# Fitting a nanobody to a bacterial acyl carrier protein

Let's begin with the surface our binder covers. It belongs to a bacterial acyl carrier protein and consists of helices and adjoining loops, where acidic side chains flank a stretch rich in valine and methionine. The binder is a nanobody.

Here is the target: MDRNGLRRELLELLYQDTGQRYEHLEDCVTLREGLGLDSVDLVSLVMQIESRYQIRLDSKELQSVEKVGDLLDLLERKVVASPAARAA

And here is the starting nanobody: QVQLVESGGRLVQTGGSLRLSCAASGDTLGIYILGWFRQAPGKEREFVAAIFSSDGSTYYADSVAGRFTISRDNAKNTVALQMNSLKPEDTAIYYCAAKQRGPGGRSSTYWGQGTQVTVSS

The predicted pose of the binder on its target:
């Protein structure tokens, strides 16, 4: 899964979570102000990501996530470089 | 509309246990996430725990993992937070939250008024 693939899946999860279609999910857009996500939306998004990719996102890792790009960077690390890839 | 009412907050000693409850009433059809957040004086509200209604999947903040358990009573439209091994840093107002999918697929978020938990040293 490359970054553009992760971005497309993130768009679908956001639609499933909020009911809104986001036309552009640029890296510089903030999750709260730019996308209008509240605290429950952010938790829901994290839970859906963990379920979809079978990964764990620690709260320490999430503390530095403010923008779409921050989340995509984290997902690239966790999905591409997962413990399962190391064990394979 | 959904109304959320928390209960069970009180003063407890360090190392003690406490169970919070949140009752959802009103038009509860379409609620798909229930959870707990907390806010200590001078701090921003922070996530504690959440549960998906569909499959019961749970998620916890690192600060409470292993000590707190979220559960749902499927008969009573309630969610509970069992808090064990309480620490002074757990002192906060605890808020219940719910996310509901409505007509047209749009989501709405509801908050309770909060219940105070105080952990003395």
């Amino acid at each position: 899964m490359d970054r553009n693939g992760l971005r497309r899946e993130l768009l679908e999860l956001l639609y499933q979570d909020t009911g809104q279609r986001y036309e552009h999910l640029e890296d510089c857009v903030t999750l709260r102000e730019g996308l209008g996500l509240d605290s429950v939306d952010l938790v829901s998004l994290v839970m859906q990501i963990e379920s979809r990719y079978q990964i764990r996102l620690d709260s320490k890792e999430l503390q530095s996530v403010e923008k779409v790009g921050d989340l995509l960077d984290l997902l690239e690390r966790k999905v591409v470089a997962s413990p399962a890839a190391r064990a394979a | 509309q959904v109304q959320l009412v928390e209960s069970g907050g009180r003063l407890v000693q360090t190392g003690g246990s406490l169970r919070l409850s949140c009752a959802a009433s009103g038009d509860t059809l379409g609620i798909y996430i229930l959870g707990w957040f907390r806010q200590a004086p001078g701090k921003e509200r922070e996530f504690v725990a959440a549960i998906f209604s569909s499959d019961g999947s749970t998620y916890y903040a690192d600060s409470v993992a292993g000590r707190f358990t979220i559960s749902r009573d499927n008969a009573k439209n309630t969610v509970a937070l069992q808090m064990n091994s309480l620490k002074p840093e757990d002192t906060a107002i605890y808020y219940c939250a719910a996310k509901q999918r409505g007509p047209g697929g749009r989501s709405s978020t509801y908050w309770g008024q909060g219940t105070q938990v105080t952990v003395s040293s």

Numbering runs sequentially along each chain rather than by an antibody scheme. Every structure and effect we discuss is a computed prediction, and real binding may differ. All substitutions are in the binder, and we compare each mutant with the working design, the best one so far.

## 1. A50D, F52M and A97G

In the starting binder, Phe52 rests against the target's Met47 and Gln48, Ala50 grazes Val43 and Met47, and Ala97 grazes Val40. Together, A50D, F52M and A97G are predicted to render the binder far less potent, and we discard them. No reliable pose emerges. A charge beside hydrophobic residues could be costly, but we cannot single out a cause.

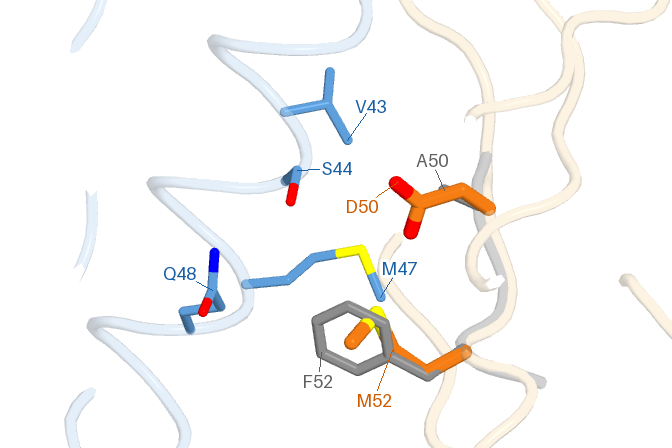
F52M and A50D are overlaid on the earlier pose near target Val43, Ser44, Met47 and Gln48, with old side chains gray, new ones orange and target residues blue. The close-ups each come from a single predicted structure, whose polar contacts are dashed; some don't hold up in repeat predictions, and the text doesn't count them.

## 2. Y32K

Tyr32, in CDR1, hydrogen-bonds to the backbone of the target's Asp17. Owing to Y32K, the modelled complex strengthens greatly, and this becomes our working design. Lysine keeps the hydrogen bond and adds a salt bridge to Asp17, so complementary charge is the likely benefit.

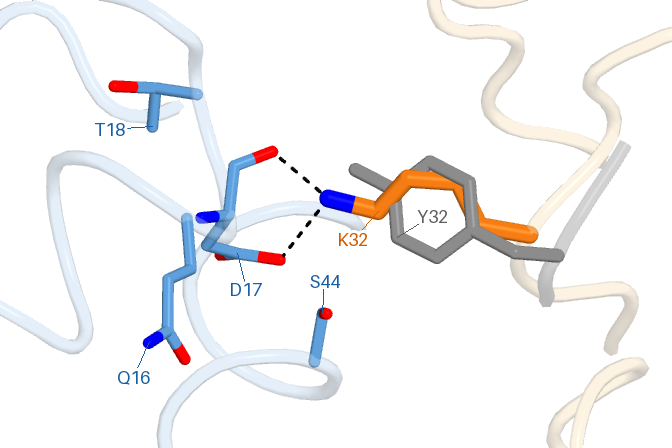
Y32K is shown with target Gln16, Asp17, Thr18 and Ser44.

## 3. F52H and T109R

Phe52 now lies against target Ser44, Met47 and Gln48, while Thr109, in CDR3, hydrogen-bonds to Asp38 and touches Val40. F52H with T109R sharply weakens predicted binding, so we drop both. Arginine forms a salt bridge with Asp38 but leaves Val40, and histidine hardly reaches the helix. The lost packing may outweigh the new charge pair.

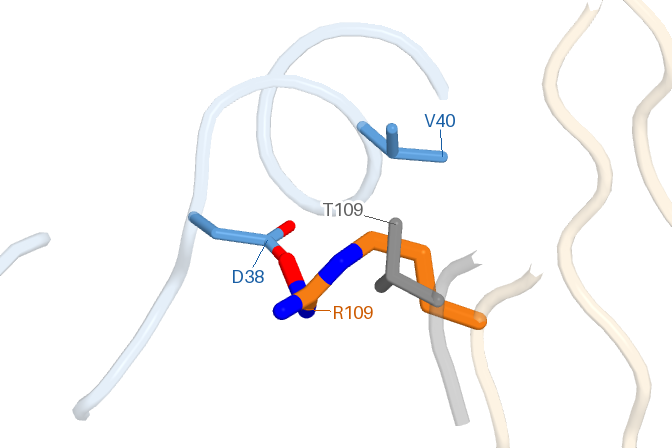
T109R is shown with target Asp38 and Val40.

## 4. T109S

Next, T109S alone removes a methyl group from the threonine that meets target Asp38 and Val40. It is predicted to render the binder less potent, and threonine stays. Serine preserves both contacts, so they don't explain the loss, although elsewhere the binder's Lys99 trades Asp38 for Asp17.

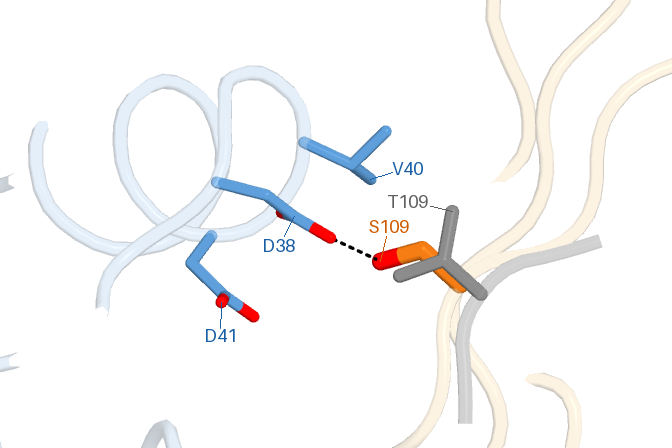
T109S is shown with target Asp38, Val40 and Asp41.

## 5. D55S

Asp55, in CDR2, has no lasting contact with the target. Owing to D55S, the modelled complex weakens, and we leave it aside. Serine makes no lasting contact either, so the interface offers no explanation.

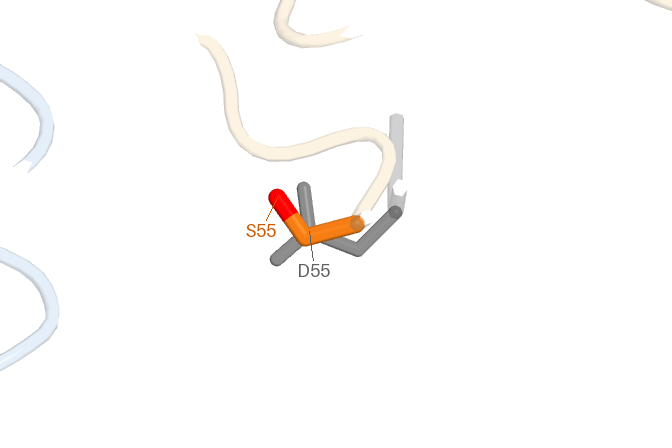
D55S is shown with no target residue near enough to draw.

## 6. S57Y and T109Y

The binder's Ser57 only brushes target Met47, and Thr109 still meets Asp38 and Val40. S57Y with T109Y greatly weakens predicted binding, and neither is kept. Tyr57 hydrogen-bonds to target Glu50 and Tyr109 to Asp41, but position 109 loses Asp38. The bulky rings may disturb the fit despite their new bonds.

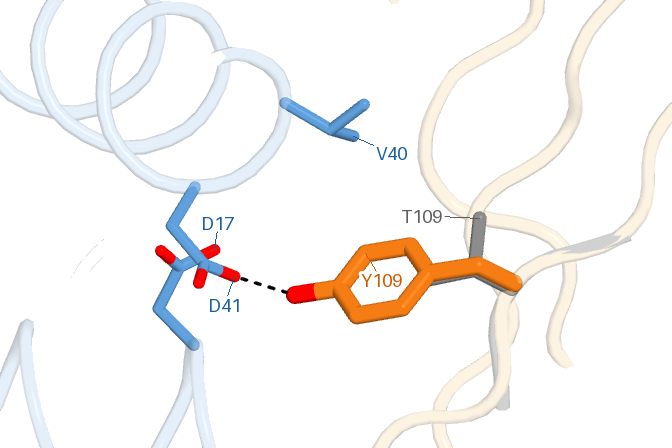
T109Y is shown with target Asp17, Val40 and Asp41, the old binder overlaid on the new pose.

## 7. A50I and R101Y

Ala50 lightly touches target Val43 and Met47, and Arg101, in CDR3, hydrogen-bonds to the backbone of Gln16. A50I and R101Y are expected to render the binder far less potent, so we move on without them. Isoleucine presses against Met47, and tyrosine against Asp17, Thr18 and Gly19. But the binder's Tyr59 loses target Val46 and its bond to Leu57, suggesting that local gains unsettle the wider interface.

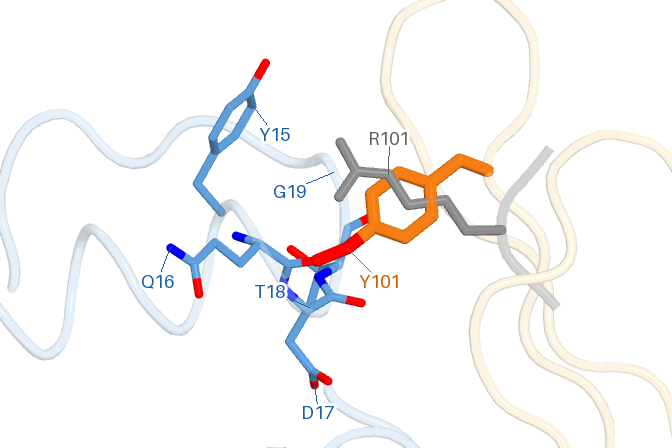
R101Y is shown with target Tyr15 through Gly19.

## 8. S57N

S57N changes only the CDR2 serine that brushes target Met47. With this substitution, the modelled complex stays about as strong as before, and we keep serine. Asparagine is just as marginal to the interface, which probably explains the indifference.

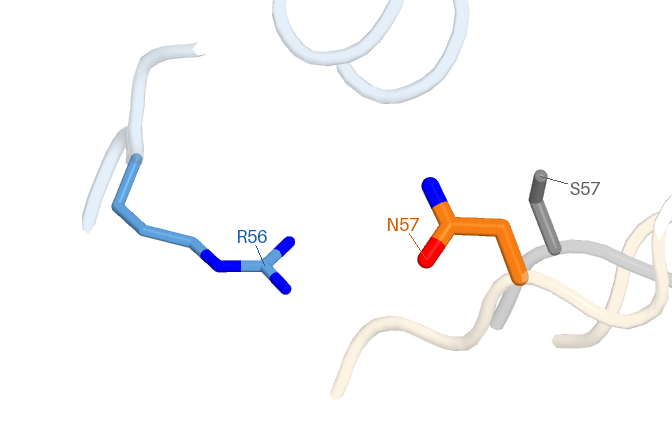
S57N is shown with target Arg56.

## 9. I51Y, T58V and K99V

The binder's Ile51 and Thr58 skim target Met47, while Lys99, in CDR3, forms salt bridges with Asp38 and Asp41 and touches Val40. Combining I51Y, T58V and K99V severely weakens predicted binding, and we discard the set. There is no dependable pose to inspect. Removing a positive charge from among aspartates is a plausible cause, though it isn't tested alone.

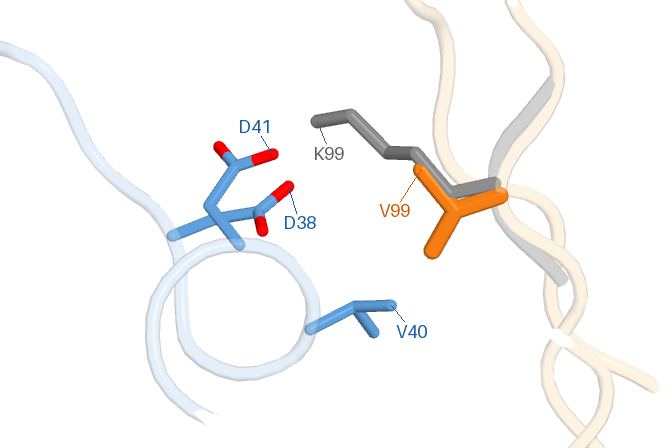
K99V is overlaid on the earlier pose near target Asp38, Val40 and Asp41.

## 10. I33L and F52M

Ile33, in CDR1, leans on target Ser44, and Phe52 covers Ser44, Met47 and Gln48. I33L and F52M are predicted to render the binder more potent, and both join the working design. Leucine keeps Ser44, methionine keeps Ser44 and Met47, and the binder's Lys99 moves its salt bridge from Asp38 to Asp17. These more adaptable hydrophobic side chains may settle better against the helix, but we cannot divide the credit.

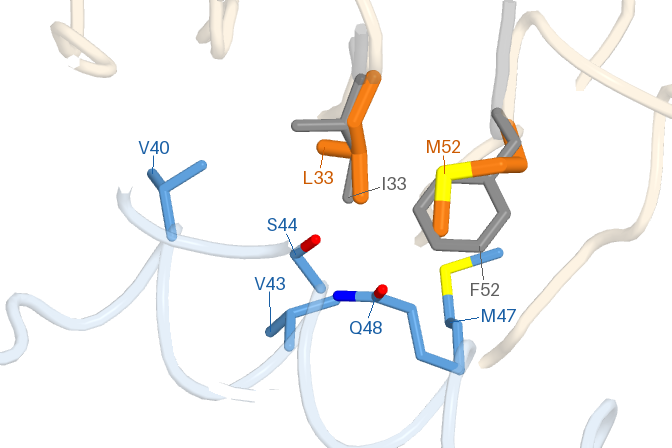
F52M and I33L are shown with target Val40, Val43, Ser44, Met47 and Gln48.

## 11. L33F, I51T and R101Y

Leu33 touches target Ser44, Ile51 skims Met47, and Arg101 bonds to the Gln16 backbone. Owing to L33F, I51T and R101Y, the modelled complex weakens, and we keep none. Phenylalanine spreads across Val40, Val43, Ser44 and Met47, threonine stays peripheral, and tyrosine exchanges Gln16 for Asp17. The ring at 33 may crowd the binder's Lys99, which loses contact with Ser44.

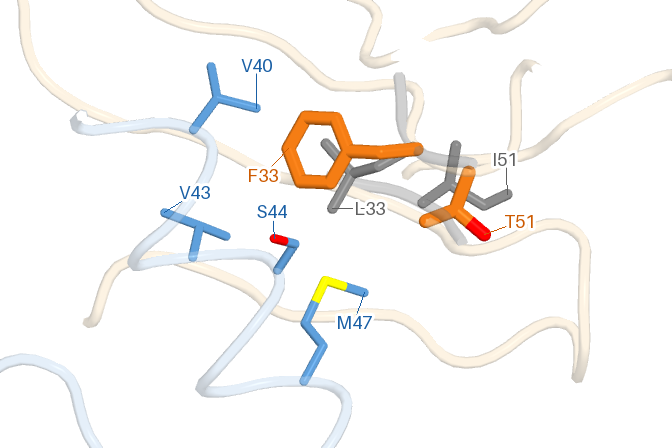
L33F and I51T are shown with target Val40, Val43, Ser44 and Met47.

## 12. D55S and T109S

Asp55 now grazes the target's Ser51, and Thr109 still engages Asp38 and Val40. D55S with T109S has essentially no effect on predicted binding, so the working design stands. Ser55 makes no steady contact, while Ser109 keeps the hydrogen bond and Val40. Each was unfavorable alone in the earlier design, so their effects seem to depend on context.

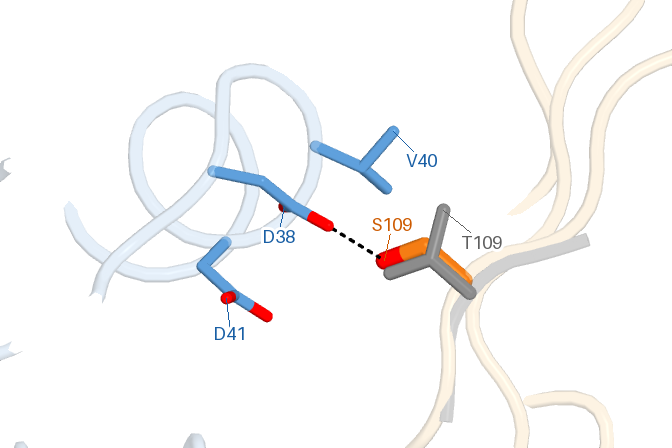
T109S is shown with target Asp38, Val40 and Asp41.

## 13. Y59M and S107A

The binder's Tyr59, in CDR2, lies across target Val46, Met47, Glu50 and Leu57, hydrogen-bonding to the Leu57 backbone. Ser107, in CDR3, bonds to the Asp17 backbone and pairs backbone to backbone with Thr18. Y59M and S107A are expected to render the binder less potent, and we drop them. Methionine retains only Val46 and Met47, and alanine only Thr18. Both lose a hydroxyl, and the missing hydrogen bonds may account for the decline.

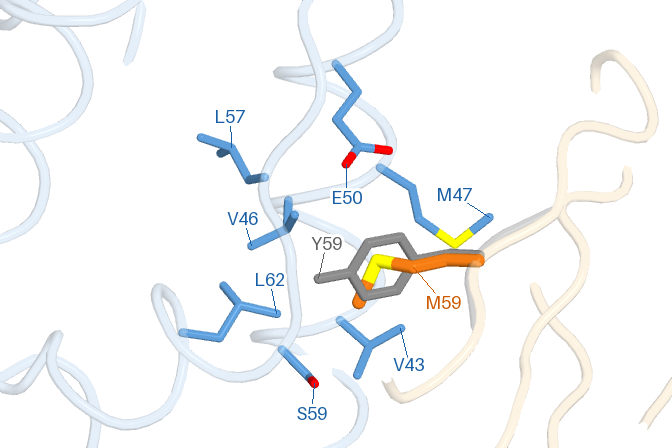
Y59M is shown with target residues including Val46, Met47, Glu50 and Leu57.

## 14. Y59S, S107E and T109V

Here we replace Tyr59 on the target helix, Ser107 beside Asp17 and Thr18, and Thr109 beside Asp38. Owing to Y59S, S107E and T109V, the modelled complex weakens greatly, and all are discarded. Serine reaches only Met47, glutamate brings negative charge up to Asp17, and valine cannot hydrogen-bond to Asp38. Each position loses its hydrogen bonding, so any could contribute.

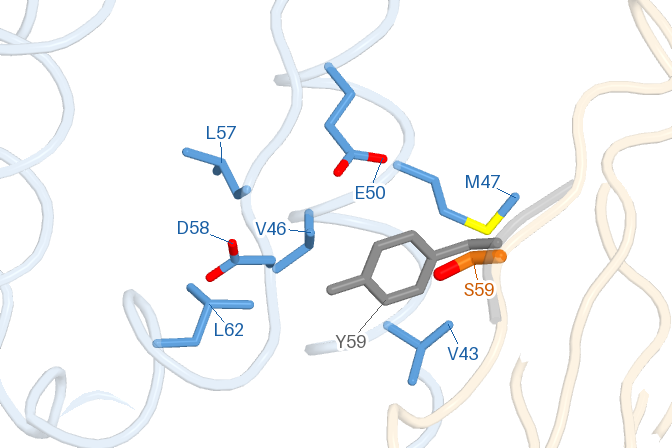
Y59S is shown with target residues including Val46, Met47, Glu50 and Leu57.

## 15. R101H and S107P

Arg101 bonds to the target backbone at Gln16, and Ser107 at Asp17 and Thr18. R101H with S107P weakens predicted binding, so neither carries forward. Histidine preserves the Gln16 bond. Proline, which lacks a backbone NH, still touches Thr18 but loses the hydrogen bonds, making it the likelier cause.

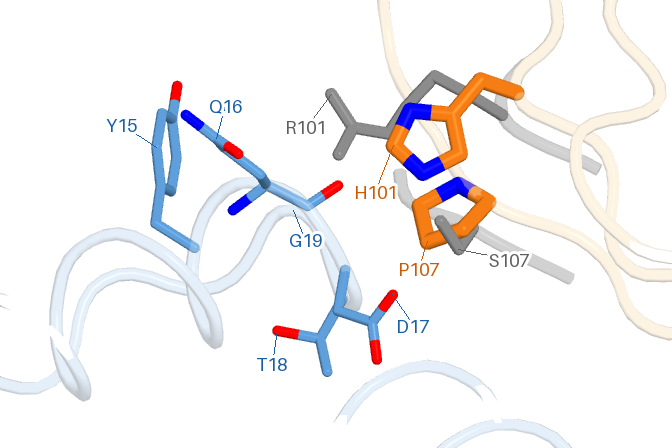
R101H and S107P are shown with target Tyr15 through Gly19.

## 16. M52Y and K99R

Met52 sits against target Ser44 and Met47, while Lys99 bridges Asp17 and Asp41 and touches Val40 and Ser44. M52Y and K99R are predicted to render the binder far less potent, and we set them aside. Tyrosine hydrogen-bonds to Ser44 and arginine keeps the salt bridges, so the contacts hardly explain this. Extra bulk is one possibility.

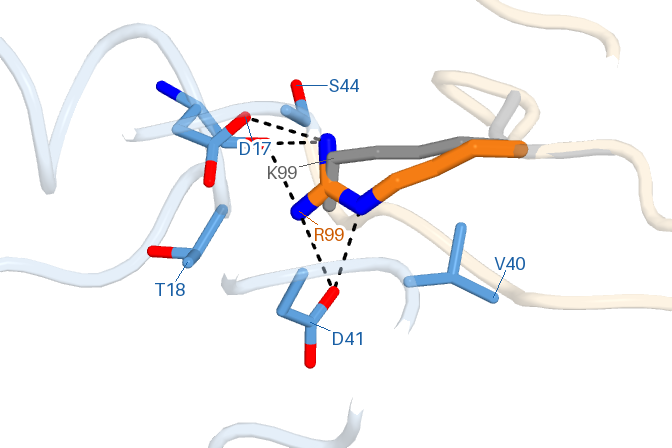
K99R is shown with target Asp17, Thr18, Val40, Asp41 and Ser44.

## 17. D55S, S107T and T109S

Asp55 grazes target Ser51, Ser107 bonds to Asp17 and Thr18, and Thr109 meets Asp38 and Val40. Owing to D55S, S107T and T109S, the modelled complex strengthens, giving a new working design. Ser55 stays clear of the target, Ser109 keeps its partners, and Thr107 holds Thr18 while giving up Asp17. Mutant 12 lacked only S107T and was neutral, so the threonine makes the difference in this setting. Its branched side chain may steady the backbone pairing.

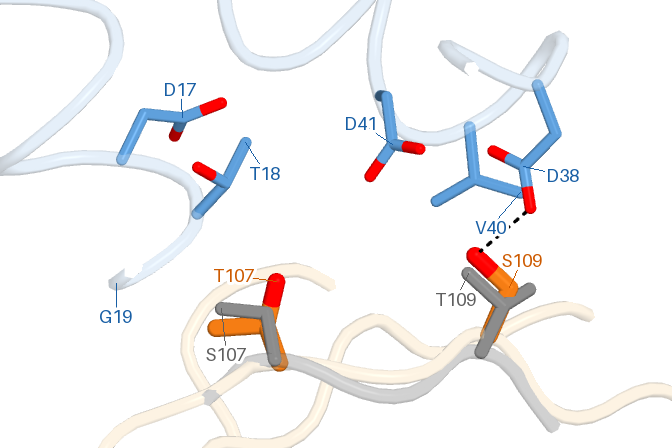
T109S and S107T are shown with target residues including Asp17, Thr18, Asp38 and Val40.

## 18. R106Y

Arg106, in CDR3, lies against the target's Gln20 and hydrogen-bonds to it. R106Y has little effect on predicted binding, and arginine stays. Tyrosine loses the bond but covers Gly19 as well as Gln20, apparently an even trade.

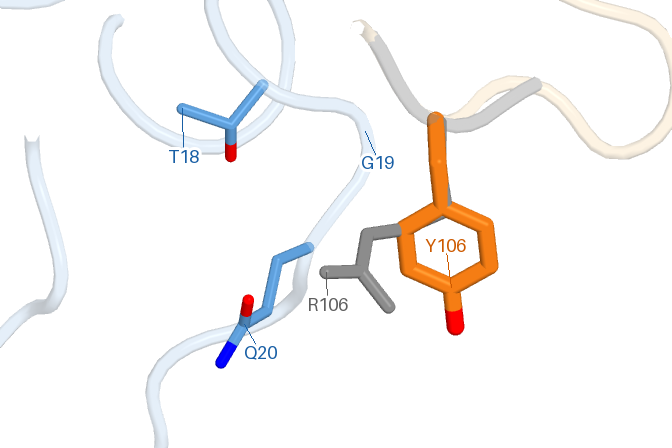
R106Y is shown with target Thr18, Gly19 and Gln20.

## 19. Y59I and T107H

The binder's Tyr59 spans target Val46, Met47, Glu50 and Leu57, and Thr107 pairs with Thr18. Y59I and T107H are expected to render the binder less potent, and we keep neither. Histidine preserves the pairing and adds a bond to the Asp17 backbone, whereas isoleucine reaches only Met47. Losing the tyrosine's reach is the likelier explanation.

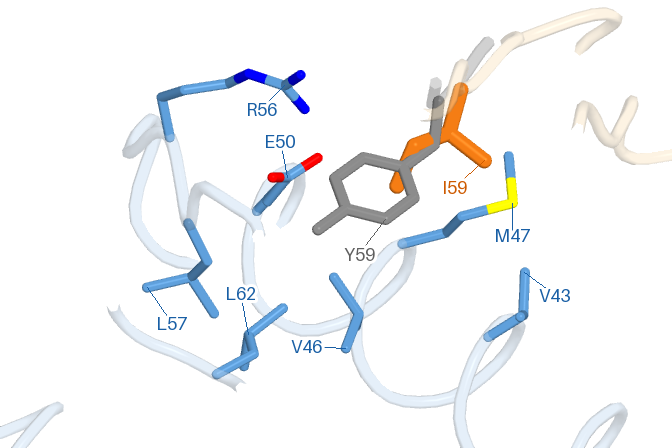
Y59I is shown with target residues including Val46, Met47, Glu50 and Leu57.

## What this target wants

Our best design is mutant 17, carrying Y32K, I33L, F52M, D55S, S107T and T109S. It has a confidently modelled interface and is predicted to bind far better than the starting nanobody.

Here is its sequence: QVQLVESGGRLVQTGGSLRLSCAASGDTLGIKLLGWFRQAPGKEREFVAAIMSSSGSTYYADSVAGRFTISRDNAKNTVALQMNSLKPEDTAIYYCAAKQRGPGGRTSSYWGQGTQVTVSS

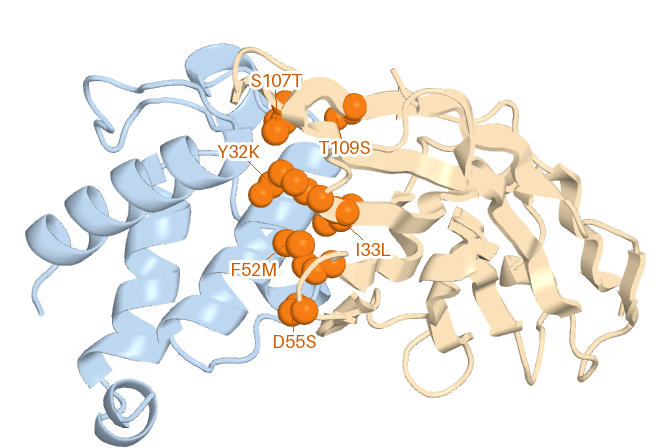
The final complex shows the target in pale blue, the binder in pale orange and side chains changed from the start as orange spheres.

The predictions favor lysines at binder positions 32 and 99, facing the target's acidic patch. In the final model, Lys32 rests against Asp17, while Lys99 supplies salt bridges to Asp17 and Asp41.

Along the target helix from Val40 to Gln48, they favor moderately sized hydrophobic side chains, Leu33 and Met52, alongside the unchanged framework aromatics Phe37, Phe47 and Trp111. The binder's Tyr59 appears worth preserving, since its ring covers the helix and it bonds to the target's Leu57 backbone. Every mutant replacing it fares worse, though always alongside other substitutions.

At the edges, the models favor hydrogen bonding: binder Arg101 to target Gln16, Thr107 to Thr18, a small hydroxyl side chain at 109 to Asp38, and framework Asp62 to Ser59 and Lys60. Positions 57 and 106 tolerate at least some change.

Finally, the predictions disfavor combinations that enlarge positions 50 or 109, remove the charge at 99, or put proline or an acid at 107. On this surface, a new contact often comes at the expense of the existing fit.